Scientist: A leucine on a helix near the target's C-terminus sits ringed by side chains from our starting nanobody. The target is a bacteriocin immunity protein from Streptococcus.

Its sequence is: MEKKRQRLYDVIRQAYDYPENRENVALSQLLLAASNRLIKHSNPLLVAYQLNQDVDNYLLDNDILLPKSLCRFKQSLEKYILEEASSV

The nanobody starts as: EVQLVESGGGLVQPGGSLTLSCAASGFTITDALMAWYRQAPGKKRELVAYINDEDVTDYMKSVKGRFTISRDNAKNSVYLQMNSLRAEDTAVYYCAALGLQERKLYWGQGTLVTVSS

Folding the sequences together gives this model.
């Protein structure tokens, strides 16, 4: 659990390190909320599912194409979900 | 109801080829994250390949260059082309999906691939 939690935290931190993402209030709030759930010991896979859904809905709700600042993040999050789901 | 139905498994000789299909119903794969997993007897289930809604793909190291994942949004189906098959590829292969508005992976029932002389 702690190794899985740290890996997901690193994925979130990398997204948050981009200035474009930090300066986007709605996006930075989604990332922060996911980090807080992780710190409070929520199940990491459930946090990852929720974060993936929230980011996809944010983009759809605002009619935004996936920005370059989130490409690596999206790929890392998807890989995390797929790899961790095999142990369910 | 979300359903994934795999097909195309069978017995094949080493070096042979096989194409697996996964027909999805109850959701549209266009915006989905789609994946193939496999589980050999006595081993943990492992991720083989995946394709996301932007057609970004990746593969486990041992199958890179031999396997190709693809999708056909019009047929609502995902495929795994398996070439240069080896005995170590023997497993039950599972299709899995994460749809745009879904909060969990959905799983097929699996299709058996046996590579043996």
């Amino acid at each position: 659990m702690e190794k899985k939690r740290q890996r997901l935290y690193d994925v979130i931190r990398q997204a948050y390190d981009y200035p474009e993402n930090r300066e986007n209030v709605a996006l930075s709030q989604l990332l922060l909320a996911a980090s807080n759930r992780l710190i409070k010991h929520s199940n990491p896979l459930l946090v990852a599912y929720q974060l993936n859904q929230d980011v996809d809905n944010y983009l759809l709700d605002n009619d935004i194409l996936l920005p370059k600042s989130l490409c690596r993040f999206k790929q890392s999050l998807e890989k995390y979900i797929l790899e961790e789901a095999s142990s369910v | 109801e979300v359903q994934l139905v795999e097909s195309g498994g069978g017995l094949v000789q080493p070096g042979g080829s096989l194409t697996l299909s996964c027909a999805a119903s109850g959701f549209t794969i266009t915006d989905a994250l789609m994946a193939w997993y496999r589980q050999a007897p006595g081993k943990k289930r492992e991720l083989v390949a995946y394709i996301n809604d932007e057609d970004v793909t990746d593969y486990m190291k041992s199958v890179k260059g031999r396997f190709t994942i693809s999708r056909d949004n019009a047929k609502n189906s995902v495929y795994l082309q398996m070439n240069s098959l080896r005995a170590e590829d023997t497993a039950v292969y599972y299709c899995a999906a994460l749809g745009l508005q879904e909060r969990k992976l959905y799983w097929g029932q699996g299709t058996l691939v046996t590579v043996s002389s």

Numbering runs sequentially along each chain, with no antibody scheme.

Colleague: That leucine is target L82. Every structure and outcome here comes from computational prediction, with nothing measured at the bench.

Scientist: All mutations are in the binder, and each variant is compared with the running best. What about L98->G with E102->T? In CDR3, L98 rests on target Y49 and I81, while E102 grazes target Q53.

Colleague: Predicted affinity is far lower, and no reliable pose emerges. Glycine probably leaves a hydrophobic patch uncovered.

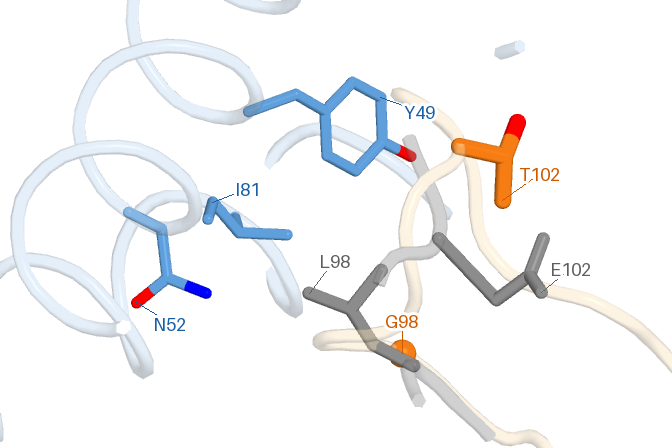
L98->G and E102->T near target Y49, N52 and I81, with old side chains gray, new ones orange and target residues blue. In every panel, a dashed line is a polar contact in that particular model; some don't hold up in repeat predictions, and the text doesn't count them.

Scientist: And V56->I with K104->E? V56 in CDR2 brushes target Q75, and K104 in CDR3 brushes target Y49.

Colleague: This variant ranks far lower and cannot be placed with confidence. Such faint contacts don't explain the drop, though the charge reversal might contribute.

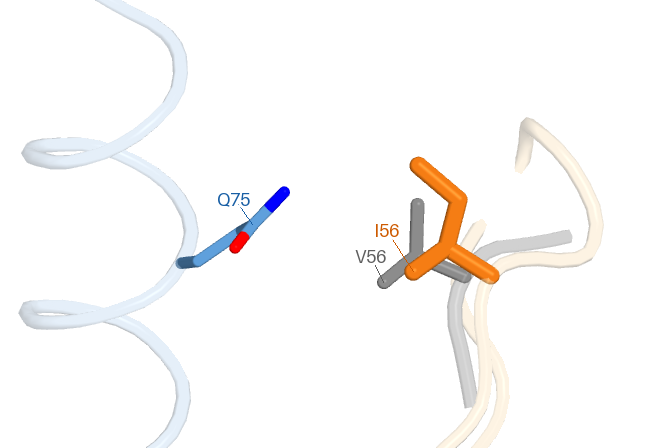
V56->I beside target Q75.

Scientist: Take E54->L, R103->V and L105->W. E54 grazes target L66, R103 hydrogen-bonds to target Q50 and Q53, and L105 touches target L82 while its backbone bonds to target Y49.

Colleague: The predicted effect is strongly negative, with no dependable pose. Valine cannot replace arginine's hydrogen bonds, and tryptophan may be too bulky.

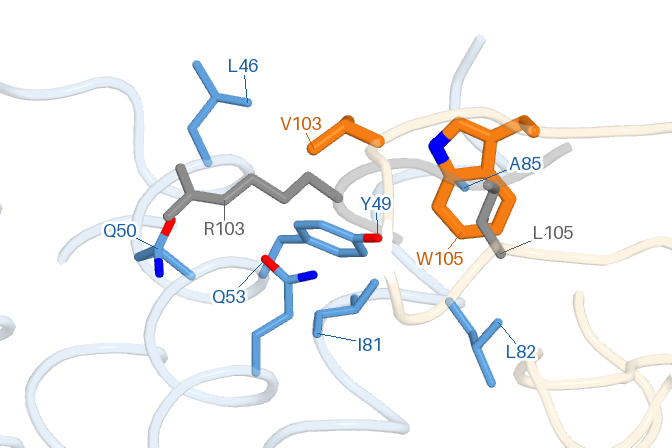
L105->W and R103->V among target Y49, Q50, Q53 and L82.

Scientist: How about N52->G, D53->V and V56->M in CDR2? N52 hydrogen-bonds to target E78, D53 lies near that same acid, and V56 brushes target Q75.

Colleague: Predicted affinity is far higher, making this the running best. G52 hardly reaches target E78, but V53 nestles against target L66, K74, Q75 and E78, with a backbone hydrogen bond to that glutamate. M56 lies against target Q75. Trading charge repulsion for packing plausibly helps, though no mutation is isolated.

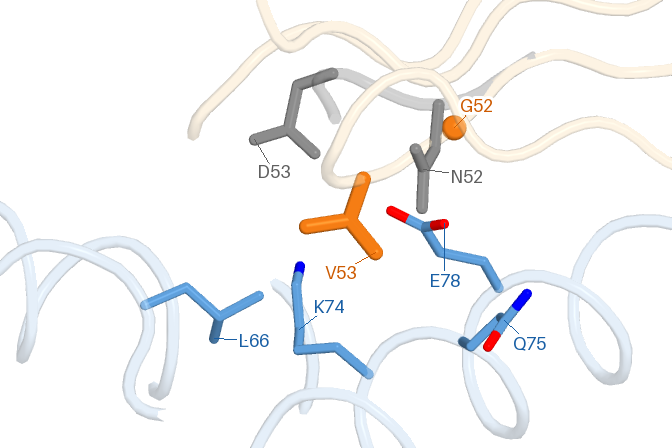
D53->V and N52->G with target L66, K74, Q75 and E78.

Scientist: On that background, what of L33->F with E102->D? L33 in CDR1 sits against target E78 and L82, and E102 skims target Y49 and Q53.

Colleague: The pair is predicted to be strongly deleterious, leaving the pose uncertain. A rigid ring may not fit where leucine meets the helix.

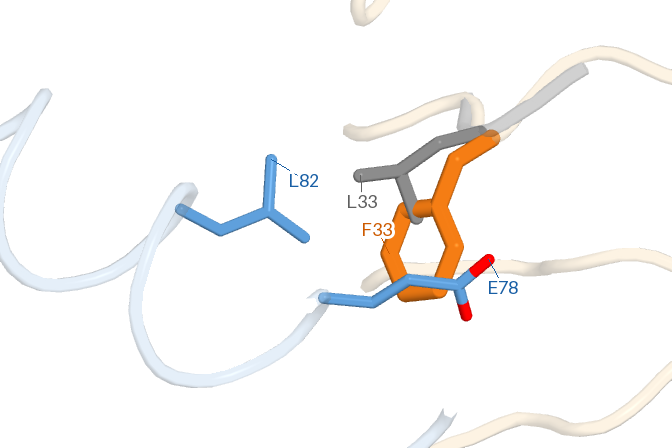
L33->F beside target E78 and L82.

Scientist: Consider L98->Y with L100->G. L98 contacts target Y49 and I81, and L100 contacts target D56.

Colleague: It ranks far lower. Y98 keeps only target Y49, G100 has no lasting contact, and binder Q101 loses hydrogen bonds to target Q53 and N57. CDR3 seems to sit less snugly.

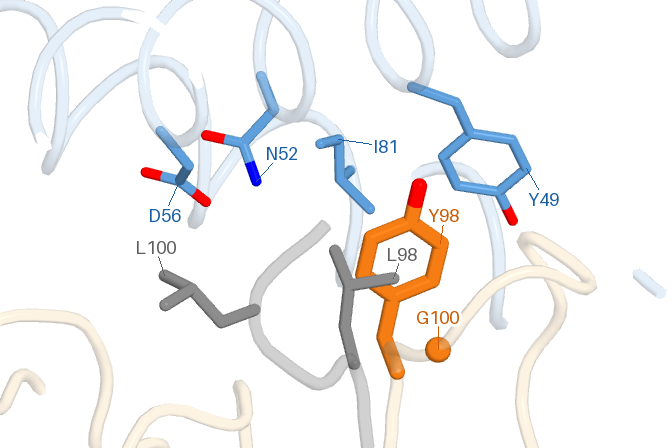
L98->Y and L100->G near target Y49, N52, D56 and I81.

Scientist: What about G52->N with G99->D? G52 grazes target E78, and G99 in CDR3 has no consistent partner.

Colleague: The predicted effect is positive, so both join the running best. The restored N52 hydrogen-bonds to target E78 and leans on it, while D99 makes no stable contact. As the pose shifts, binder Y50 and T57 gain hydrogen bonds with target Q75, though some packing on target L82 and L66 goes. Position 52 may benefit from a side chain, but D99 could act indirectly.

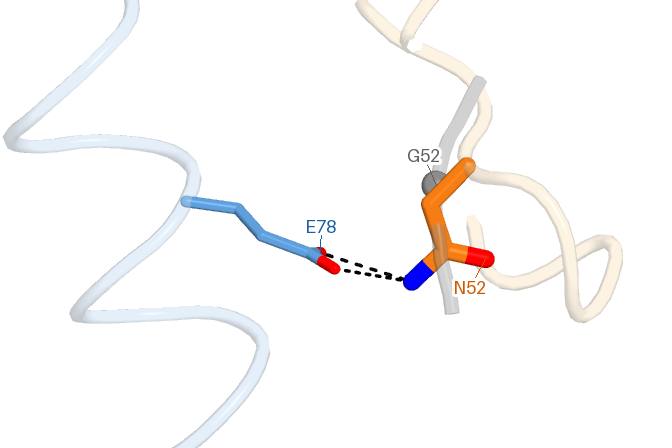
G52->N beside target E78.

Scientist: And Y50->F with N52->M? Y50 in CDR2 bonds to the backbone of target Q75 and covers target E78, K79 and L82. N52 bonds to target E78.

Colleague: This ranks higher and becomes the running best. Both hydrogen bonds go, but F50 lies on target Q75, K79 and L82, and M52 on target K74, Q75 and E78. Binder A35 regains target L82, while binder E54 comes near the like-charged target D56. Lysine, glutamine and glutamate have nonpolar stems beneath their polar tips, which probably suit these hydrophobic partners.

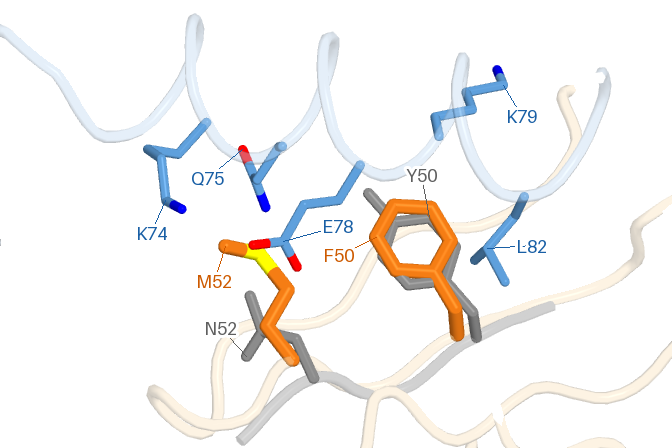
Y50->F and N52->M with target K74, Q75, E78, K79 and L82.

Scientist: How do F50->Y, L98->V and L100->W fare? F50 has those same contacts, L98 now touches target Y49 and L82, and L100 touches target Y49.

Colleague: Predicted affinity is lower. Y50 recovers its bond to target Q75, and W100 reaches target Y49, N52 and I81, but V98 only skims target Y49 and L82. Shortening that side chain may cost more than the additions return.

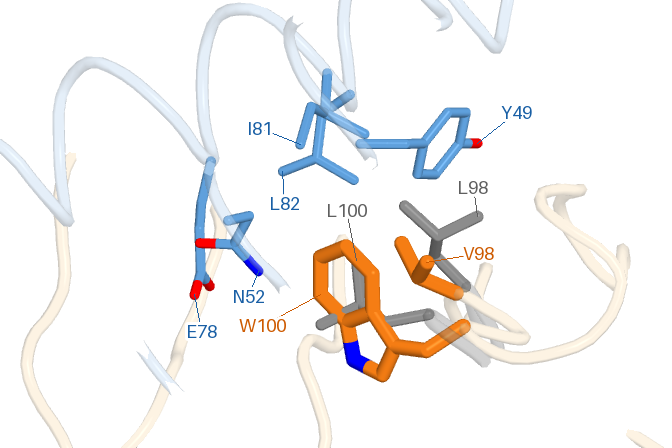
L100->W and L98->V among target Y49, N52, I81 and L82.

Scientist: Take E54->L with L98->S. E54 rests on target L66 near the target acids D56 and E78, and L98 rests on target Y49 and L82.

Colleague: The predicted effect is strongly negative. The binder adopts another pose, with L54 lacking a steady partner and S98 hydrogen-bonding to target Q29. Losing a hydrophobic anchor probably outweighs any relief from repulsion.

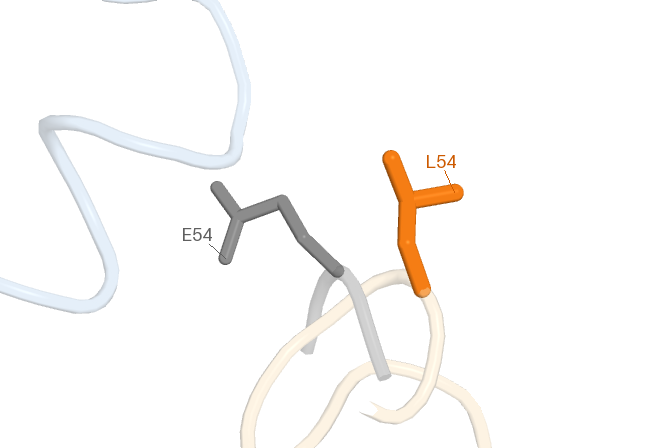
E54->L, with no target residue close enough to draw.

Scientist: What of L33->Y, F50->W and L105->S? L33 and F50 both meet target L82, and L105 now lies on target A85 and S86.

Colleague: Together they are predicted to be highly deleterious, with no trustworthy pose. Larger rings may crowd the helix while serine gives up packing farther along it.

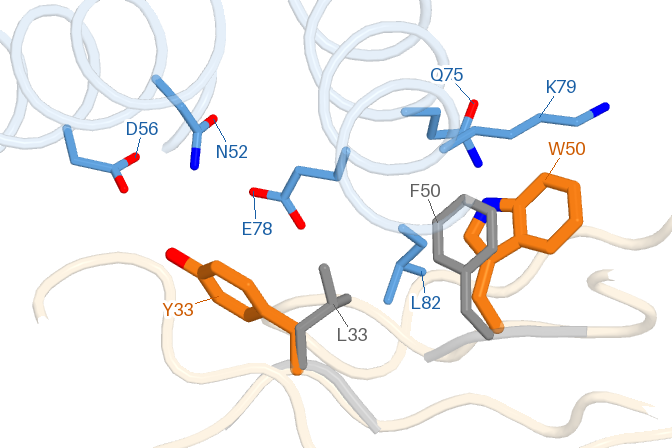
F50->W and L33->Y near target Q75, E78, K79 and L82.

Scientist: And F50->Y with M56->S? F50 covers target Q75, K79 and L82, while M56 now meets target L66 and C71.

Colleague: That ranks far lower, and its placement is unresolved. Earlier running bests accommodate Y50, so I suspect the loss of methionine's hydrophobic reach.

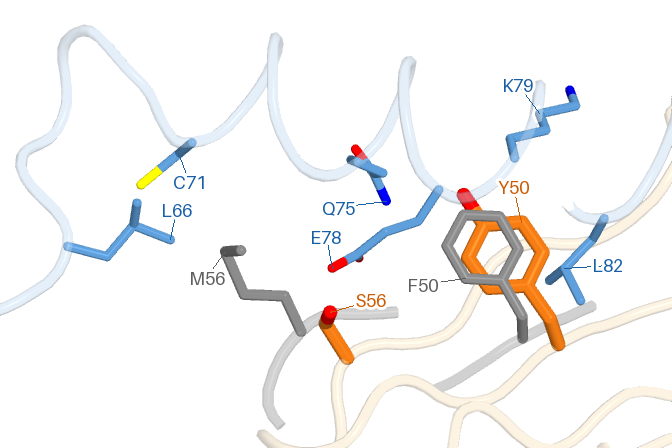
F50->Y and M56->S with target L66, C71, Q75, K79 and L82.

Scientist: Consider A35->G with R103->F. A35 in CDR1 touches target L82, and R103 leans on target Y49 while bonding to target Q50 and Q53.

Colleague: Predicted affinity is much lower. G35 loses contact, and F103 settles on target L45, L46 and Y49, while binder L98 leaves target Y49. The ring's packing apparently cannot make up for the lost hydrogen bonds and contacts.

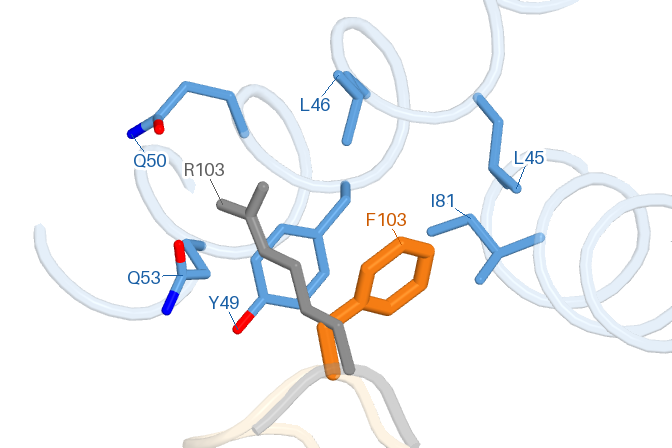
R103->F among target L45, L46, Y49, Q50 and Q53.

Scientist: How about D58->E with L98->G? D58 in CDR2 skims target Q75 and K79, and L98 contacts target Y49 and L82.

Colleague: It ranks far lower, without a convincing pose. Stripping away the leucine seems a likelier cause than lengthening a peripheral acid.

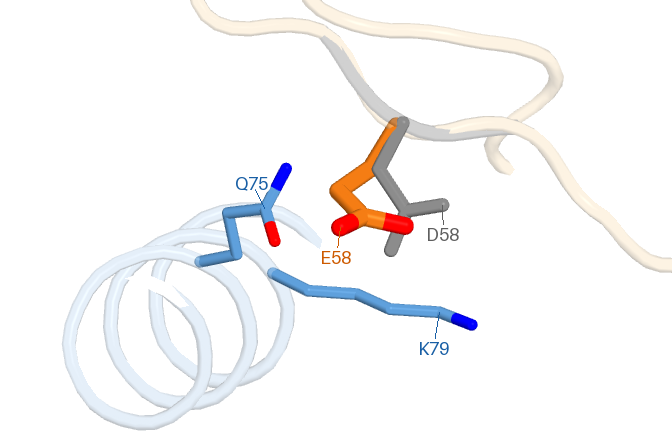
D58->E near target Q75 and K79.

Scientist: What about L33->N with T57->Y? L33 meets target E78 and L82, and T57 in CDR2 bonds through its backbone to target Q75.

Colleague: A large negative effect is predicted, and the pose is uncertain. Polar asparagine probably suits target L82 poorly, and tyrosine could disturb CDR2.

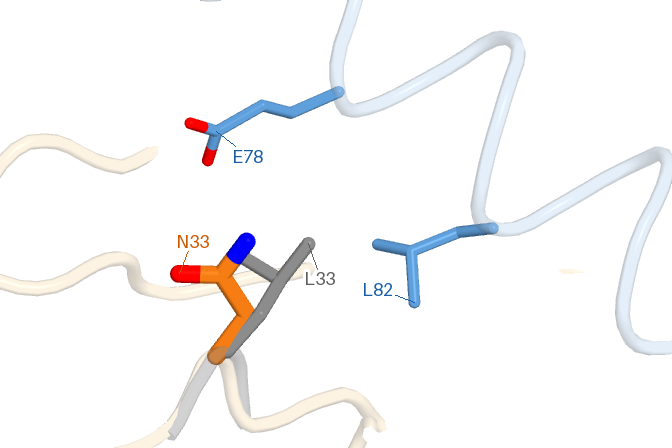
L33->N beside target E78 and L82.

Scientist: Take M52->Y with R103->L. M52 spans target K74, Q75 and E78, and R103 engages target Y49, Q50 and Q53.

Colleague: Predicted affinity is far lower, with no reliable placement. Leucine's side chain cannot hydrogen-bond to the glutamines, and tyrosine may follow the helix less well than flexible methionine.

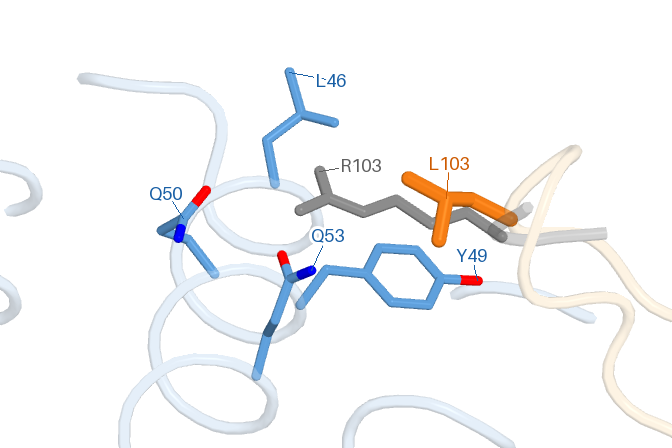
R103->L near target L46, Y49, Q50 and Q53.

Scientist: And M56->V with L98->F? M56 touches target L66 and C71, and L98 touches target Y49 and L82.

Colleague: This is predicted to be strongly deleterious. The binder docks differently, with V56 on target I39 and F98 on target Q29 and A33. Hydrophobicity alone seems insufficient without matching length and shape.

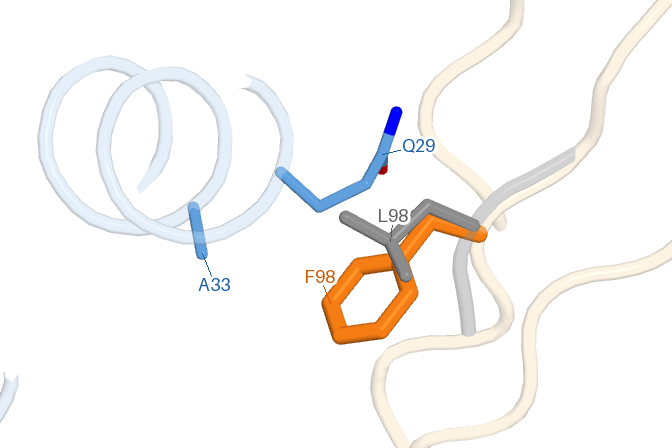
L98->F beside target Q29 and A33.

Scientist: Which variant ranks highest overall?

Colleague: The one carrying Y50->F, N52->M, D53->V, V56->M and G99->D relative to the start. Its predicted affinity is far higher than the starting design's, and its interface is modelled with confidence.

Its sequence is: EVQLVESGGGLVQPGGSLTLSCAASGFTITDALMAWYRQAPGKKRELVAFIMVEDMTDYMKSVKGRFTISRDNAKNSVYLQMNSLRAEDTAVYYCAALDLQERKLYWGQGTLVTVSS

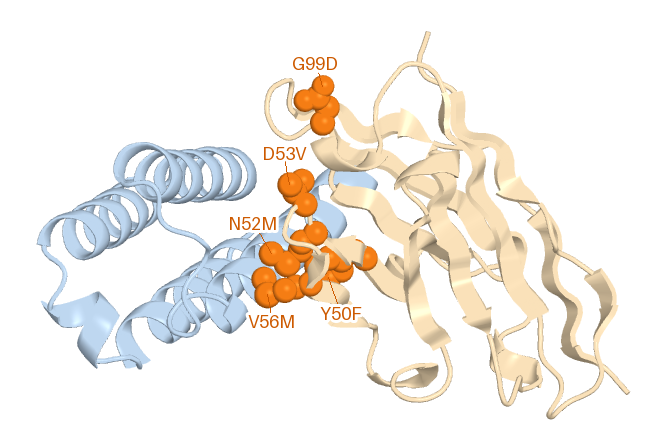
The final complex, with the target pale blue, the binder pale orange and side chains that differ from the start as orange spheres.

Scientist: So what does this target want from a binder?

Colleague: The predictions favor hydrophobic cover along the helix bearing target L82: binder L33, A35, L47 and F50 around that leucine, binder Y37 bonding to its backbone, and binder L105 farther along. In CDR2 they favor flexible methionines, M52 across target K74, Q75 and E78 and M56 against target L66 and C71, with valine rather than an acid at binder position 53. In CDR3 they favor L98 and L100 against target Y49, and R103 bonding to target Q50 and Q53.

Because the mutations come in groups, each preference is an inference. Still, the predictions argue against aromatic or polar replacements for binder L33, shortening binder M56, or giving up the hydrogen bonds of binder R103. Every variant that replaces binder L98, whether with something smaller, larger or more polar, ranks lower.